A binder for this L,D-TPase catalytic domain-containing protein from Chlorobiaceae has to cover a chemically mixed surface. Aromatic and aliphatic side chains on a set of strands lie beside a largely nonpolar C-terminal stretch, with charged groups among and around them. The problem is to bury the greasy parts without leaving polar groups stripped of water and unpaired.

Target sequence: MPFIILDKKRAKLFVYQREGKNLGGAPALLGVAVGDDYVAGTGEKKLSEIPPEERTTPAGRFKARLGKNSHGEEVLWVDYDMGIAIHAVVTNNPKERRLQRLKSPDPKEHRISWGCINVPKKFYTKIVSPSFKTFGGMVYVLPESKTMDEVFGTPLQTSSL

Starting binder, a 78-residue miniprotein: MSSEDVLKEMKGGDLSDEKIDEYADAVLEEVKKMPGAPSVKIAALIAELDAALELLPEEDRKEVRRKFFRRVRERLAR

Folding the sequences together gives this model.
Amino acid sequence: MPFIILDKKRAKLFVYQREGKNLGGAPALLGVAVGDDYVAGTGEKKLSEIPPEERTTPAGRFKARLGKNSHGEEVLWVDYDMGIAIHAVVTNNPKERRLQRLKSPDPKEHRISWGCINVPKKFYTKIVSPSFKTFGGMVYVLPESKTMDEVFGTPLQTSSL
Amino acid sequence: MSSEDVLKEMKGGDLSDEKIDEYADAVLEEVKKMPGAPSVKIAALIAELDAALELLPEEDRKEVRRKFFRRVRERLAR
């Protein structure tokens, strides 16, 4: 099964086959709120009802599957109940400047979404979608405020790697 | 031996401390070669272990996980 690692601190996403074979990496857009927690009930709200402080991309491990959003567009559901997906970058609001944000070397510029993870369109269509088509896979969203131990239950120090 | 080769032996029933240490060592060496920040490499360790545990009897998973991370900690404490 494939897996994705999202490094929120650096706003980078990596896709792997089993045994750690790297299939590719890309910049990613994240939820506007810094933080690692899902606020209960956020995924049941209309987007217009989600205050900015709830627009996090939660840290954790998730079983992900391809599916469709409410407009019939393919997405990789990270957590359907939370309303968190990986999808090709959306550009329907040009004032958000999402394509420019994806190119920025400043990770703070990558914070714009309601929590979903946006990647370049070609990366989604050529790497993400095909990798998850047959069996789905796992997504690991790394914390930016919490520790790896707090999120994944691993008593490891990050030094020395 | 690759982590995949060691895992085959574990699936065959060898869940000795030595075999689990060998598996942890193999996974650690493979992820060290990966690009990315240390936290990304740690997440890759977690991902490989999660996948391996799914192939093992459920009653063994907690102890294998504990011993895997104990070995990794020993290696990283150098």

All structures and binding effects described here are computed, and none has been measured. The binder initially makes most of its contacts through helix 3, while helix 4 lies along the target's C-terminal stretch.

The first variant is L28N/K41M. Binder Lys41, on helix 3, rests against target Leu161, which Leu28 on binder helix 2 only grazes. Once these substitutions are made, the binder is predicted to grip far more loosely than the starting design. Neither new residue keeps a steady contact, and the binder shifts. Asparagine may undermine the binder's own packing, though either change could be responsible.

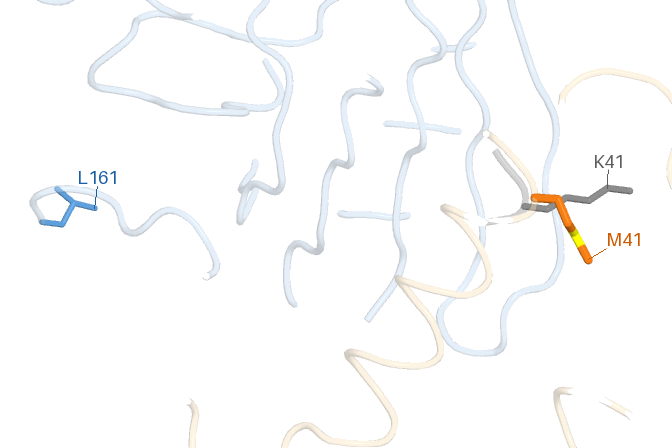
K41M beside target Leu161, with the old side chain gray, the new one orange and target residues blue. These views use one predicted model apiece and draw its polar contacts as dashes; the description keeps to bonds found in a majority of the models.

In A51G/F69Y, binder Ala51 starts out brushing target Arg18, and Phe69, on helix 4, lies against target Thr154 and Leu156. The pair seems to enhance predicted affinity and is carried forward. Tyr69 keeps the same partners and Gly51 has no steady one, so the contacts do not explain the gain.

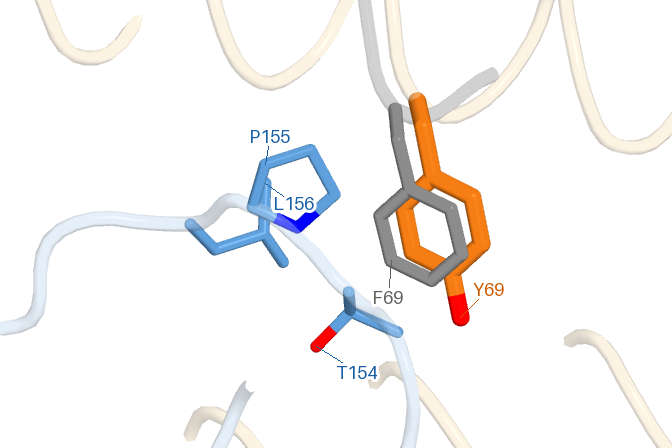
F69Y with target Thr154, Pro155 and Leu156.

P38M/A43L alters binder helix 3, where Pro38 meets target Thr158 and Leu161, and Ala43 sits on target Ile5 and Leu142. Per the model, binding moves sharply downward relative to the best design so far. The binder can no longer be placed reliably. Leucine may not fit where a methyl group did, and losing proline may disturb the start of the helix.

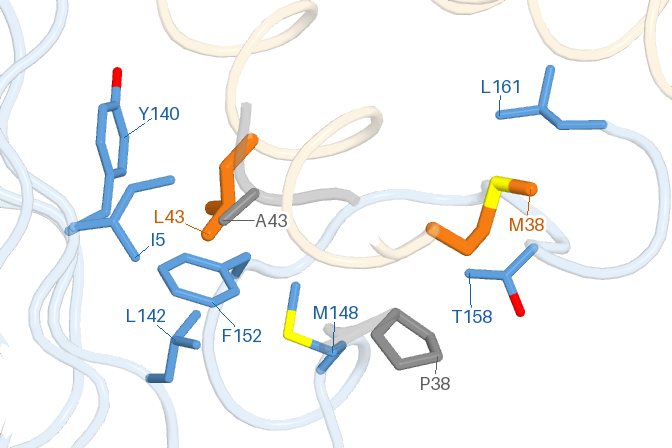
P38M/A43L amid target Ile5, Leu142, Thr158, Leu161 and their neighbours.

M34W/L76V replaces binder Met34, a loop residue touching target Tyr16 and Gly20, and Leu76, which touches target Ser160 and Leu161 from helix 4. What it produces is essentially unaltered predicted binding, and it is not kept. Trp34 retains both partners, while Val76 touches only Ser160 and loses a backbone hydrogen bond to it. Both positions appear to have some latitude.

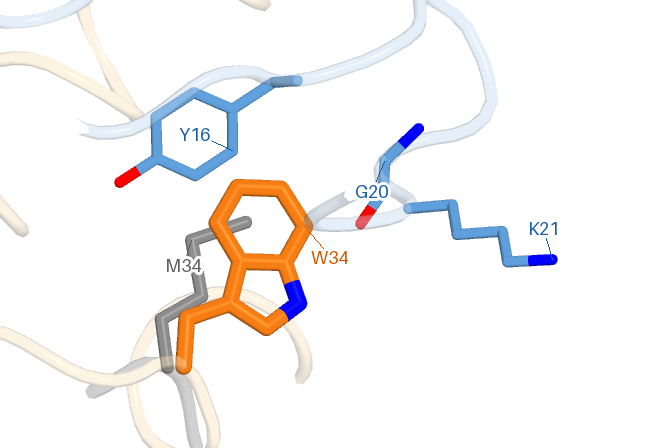
M34W near target Tyr16, Gly20 and Lys21.

K32E/A47I changes binder Lys32, which reaches target Leu161 from helix 2, and Ala47, which faces target Phe3 and Tyr140 from helix 3. With these in place, the binder is expected to hold on much more loosely than the best design so far. Glu32 has no steady contact, while Ile47 adds target Ile5. The extra contact may reflect crowding by a branched side chain, although the charge reversal could also matter.

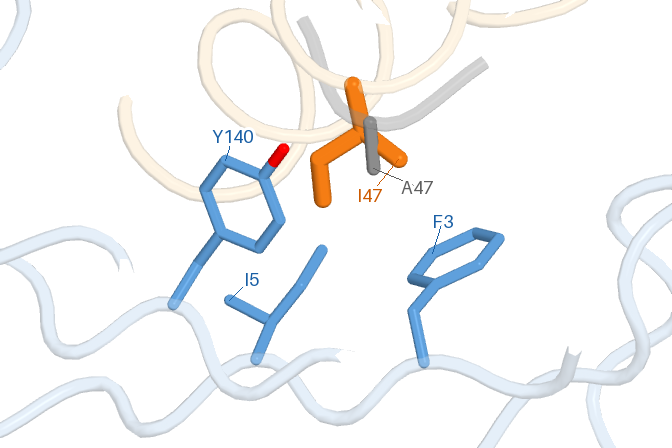
A47I against target Phe3, Ile5 and Tyr140.

L28I/A44L involves light contacts: binder Leu28 with target Leu161, and Ala44, on helix 3, with target Phe3 and Ile5. It seems to leave computed affinity intact and is set aside. Leu44 settles against target Phe3, Ile5 and Tyr16, but binder Met34 loses Tyr16. There is apparently room at position 44, though filling it with hydrocarbon brings no evident net benefit.

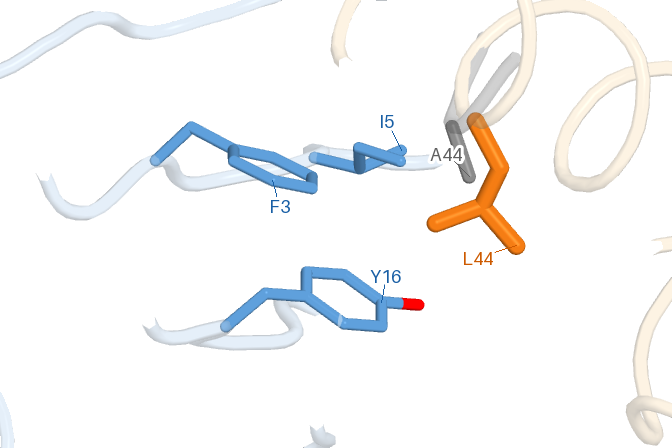
A44L with target Phe3, Ile5 and Tyr16.

A24G/A44Q changes the same Ala44 along with Ala24, a helix 2 residue with no steady target contact. Modelled binding moves upward, and this becomes the best design so far. Gln44 lies against target Phe3 and Tyr16 and hydrogen bonds to the backbone of target Gly20. Since Gly24 stays off the interface, glutamine is the likelier contributor, its stem suiting the rings and its amide the nearby loop.

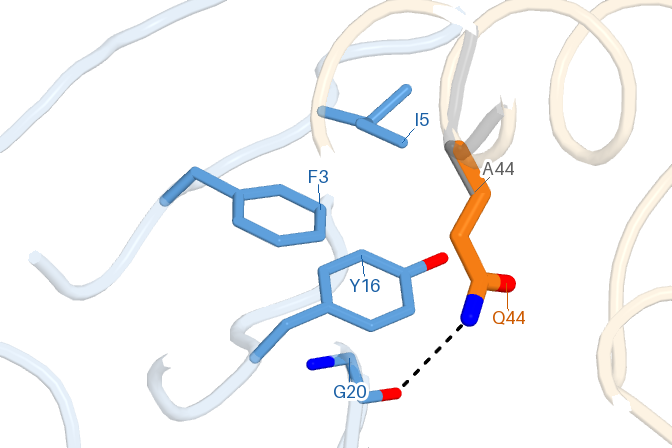
A44Q with target Phe3, Ile5, Tyr16 and Gly20.

P38V/E48N replaces the binder proline beside target Thr158 and Leu161, and Glu48, which extends from helix 3 over target Phe3 and Gly20. The predicted result is far weaker binding. Both new side chains make only glancing contact, and the binder shifts. Asparagine is probably too short to span the gap, and valine may mimic the proline ring poorly.

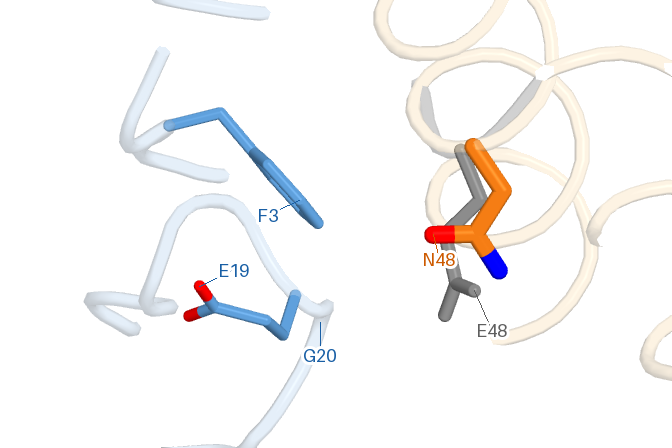
E48N near target Phe3, Glu19 and Gly20.

I46L/E48L pairs another change at Glu48 with one at binder Ile46, which contacts target Phe152 and Thr154. The modelled grip is about as tight as that of the best design so far, which stays in place. Leu46 keeps both partners, and Leu48 lies on target Phe3 and Glu19. This suggests that position 48 does not need a negative charge.

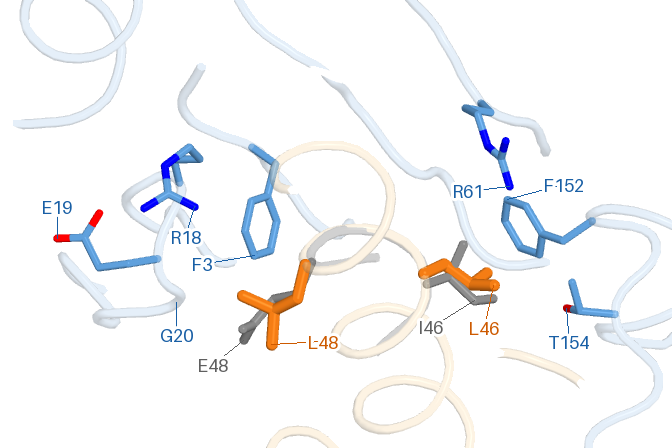
I46L/E48L with target residues including Phe3, Glu19, Phe152 and Thr154.

In L7V/D50S, binder Leu7 on helix 1 has no steady target contact, whereas Asp50 on helix 3 forms a salt bridge with target Arg61 and a hydrogen bond with target Tyr140. The pair appears to diminish predicted affinity greatly. Ser50 hardly reaches either partner and Val7 remains out of contact, so the lost polar pairing is the likely cause.

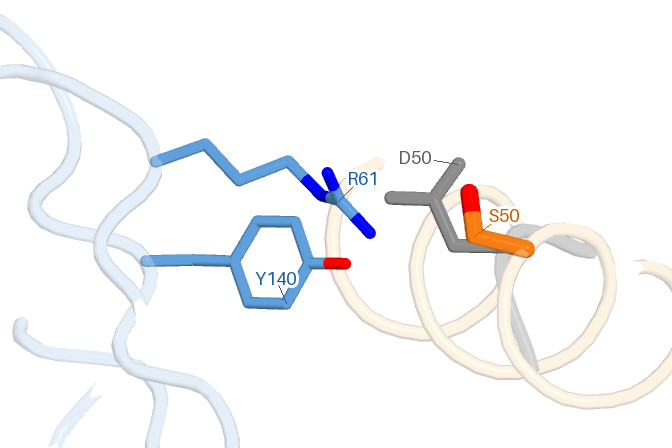
D50S facing target Arg61 and Tyr140.

L28M/P38Q alters two binder residues near target Leu161: Leu28 skims it, and Pro38 rests on both it and target Thr158. Computed binding moves steeply downward. Met28 has no steady contact, and Gln38 gives up Thr158 while touching Leu161 and hydrogen bonding to its backbone. That bond may be poor compensation for proline's shape and rigidity.

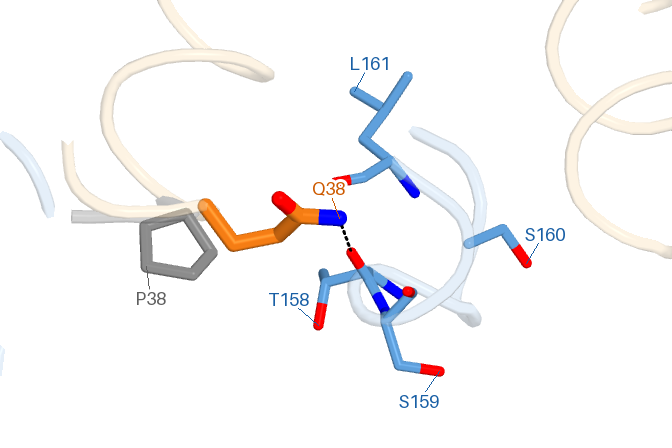
P38Q alongside target Thr158, Ser159, Ser160 and Leu161.

E4Y/V40I changes binder Glu4, which touches target Glu19 from helix 1, and Val40, seated on target Ile5, Asp7 and Phe14 from helix 3. What it produces in the model is weaker binding. Tyr4 scarcely meets Glu19, while Ile40 keeps its partners and adds target Leu142. Valine may already fill this space, though the tyrosine could share the blame.

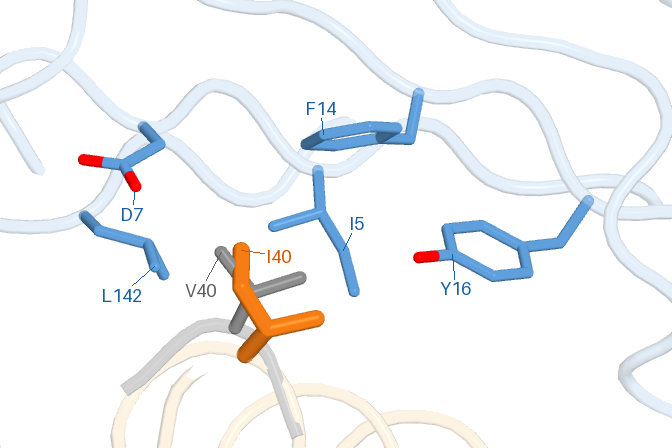
V40I among target Ile5, Asp7, Phe14, Tyr16 and Leu142.

A43Q/L76A enlarges the binder alanine over target Ile5 and Leu142 and trims the leucine beside target Ser160 and Leu161. Once it is made, the predicted grip is far looser than that of the best design so far. No dependable bound arrangement emerges. Polar and nonpolar replacements for Ala43 now share this result, which points to size, although neither comes alone.

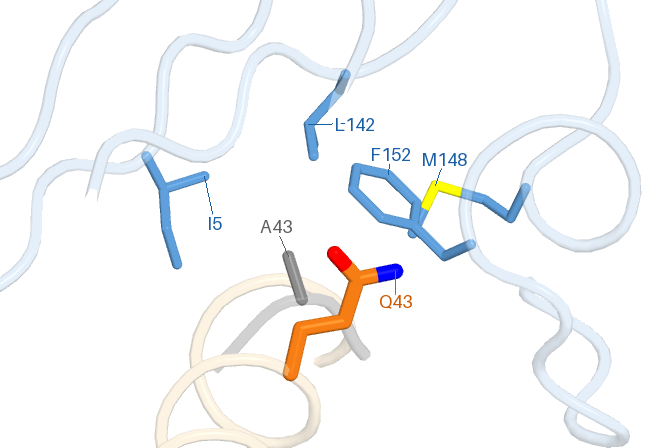
A43Q, laid onto the earlier design's pose, with target Ile5, Leu142, Met148 and Phe152.

M34K/E48R replaces binder Met34, now only brushing target Gly20 and Asn22, and Glu48, over target Phe3 and Gly20. It seems to enhance computed affinity, and both substitutions are kept. Lys34 has no steady contact, but Arg48 covers target Phe3, Glu19 and Gly20 and hydrogen bonds to the Glu19 backbone. Arginine plausibly helps through its reach, its donor groups and a charge that complements Glu19.

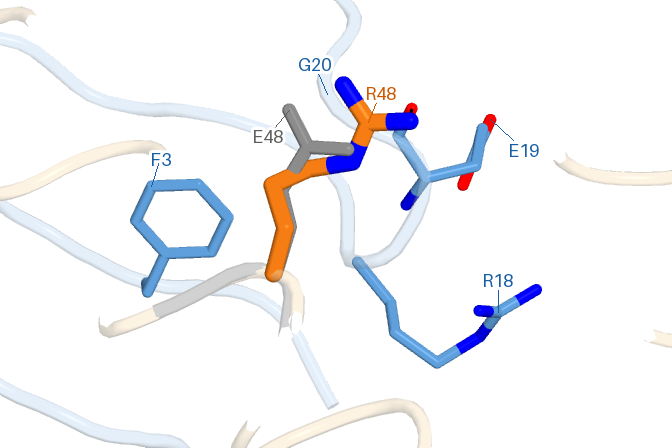
E48R with target Phe3, Arg18, Glu19 and Gly20.

Q44A/G51A restores two starting alanines, where binder Gln44 now contacts target Ile5 and Tyr16, and Gly51 grazes target Arg18. Per the model, binding moves downward relative to the best design so far. Ala51 rests on Arg18, but Ala44 only skims target Phe3 and Ile5. Lost packing at position 44 is a reasonable explanation, though glycine at 51 may matter too.

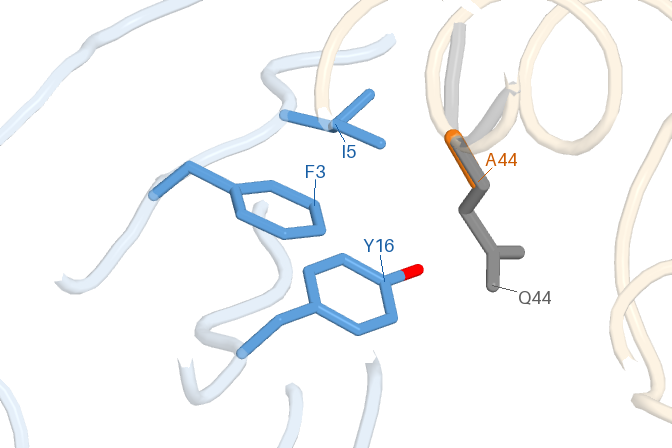
Q44A near target Phe3, Ile5 and Tyr16.

A47V/L76F enlarges binder Ala47, facing target Phe3 and Tyr140, and Leu76, beside target Ser160 and Leu161. It yields much weaker predicted binding. Val47 adds target Ile5, as isoleucine did, and Phe76 adds target Leu156 but loses the backbone hydrogen bond to Ser160. Branching at position 47 may again prop helix 3 away from the strands.

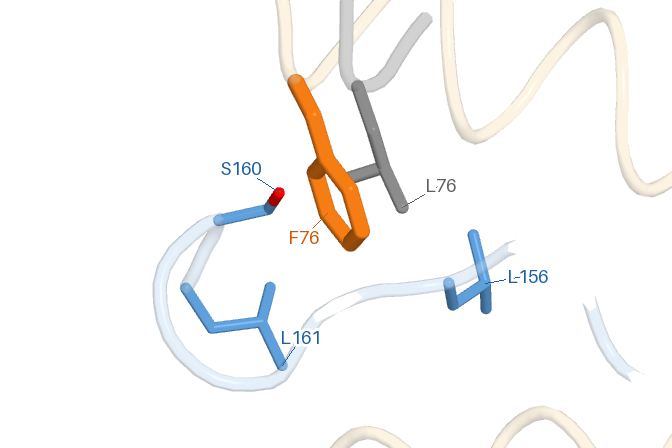
L76F beside target Leu156, Ser160 and Leu161.

R48N/V72I changes binder Arg48, spanning target Phe3, Glu19 and Gly20, and Val72, which meets target Leu156 from helix 4. The binder is then expected to grip more loosely than the best design so far. Ile72 keeps its partner, while Asn48 retains only faint contacts and no backbone hydrogen bond, again suggesting that asparagine is too short.

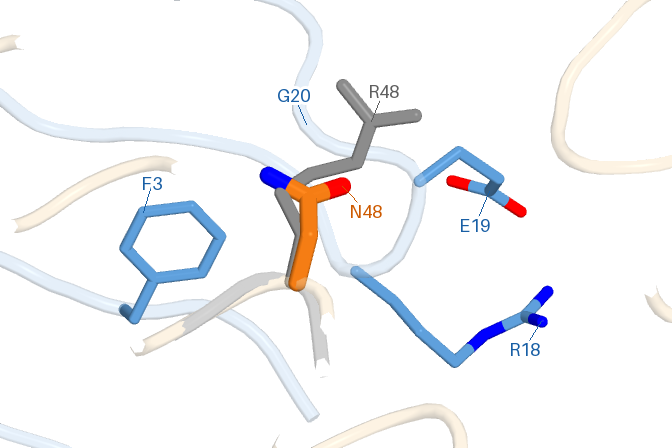
R48N with target Phe3, Arg18, Glu19 and Gly20.

The best design overall carries A24G/M34K/A44Q/E48R/A51G/F69Y. It is predicted to bind far better than the starting design, with a confidently modelled interface.

Its sequence: MSSEDVLKEMKGGDLSDEKIDEYGDAVLEEVKKKPGAPSVKIAQLIARLDGALELLPEEDRKEVRRKFYRRVRERLAR

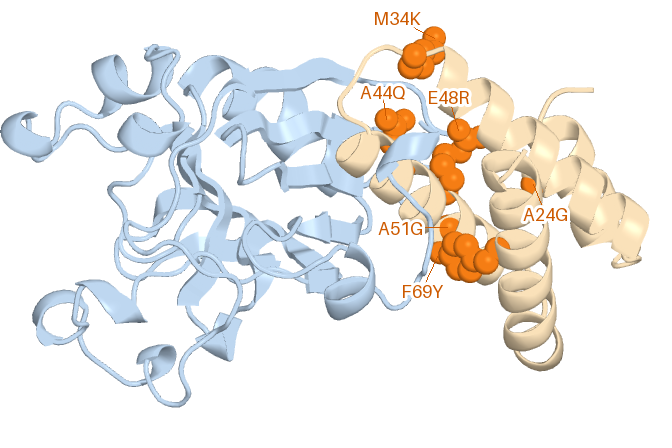
The final complex, with the target pale blue, the binder pale orange and side chains that differ from the start as orange spheres.

Because substitutions come in pairs, preferences at single positions remain inferences. The predictions favor a helix 3 that lies close against the target, with compact Val40, Ala43 and Ala47 on the strands, and Pro38, Ile42 and isoleucine or leucine at 46 against the C-terminal stretch. Binder Tyr69, Val72 and Leu76 extend that packing from helix 4. Toward the polar groups, they favor reach and complementary chemistry: glutamine at binder position 44 beside target Tyr16, arginine at 48 across target Phe3 and Glu19, and aspartate at 50 paired with target Arg61 and Tyr140. They argue against enlarging binder positions 43 and 47, and perhaps 40, against replacing Pro38, and against short, neutral polar side chains at 48 or 50.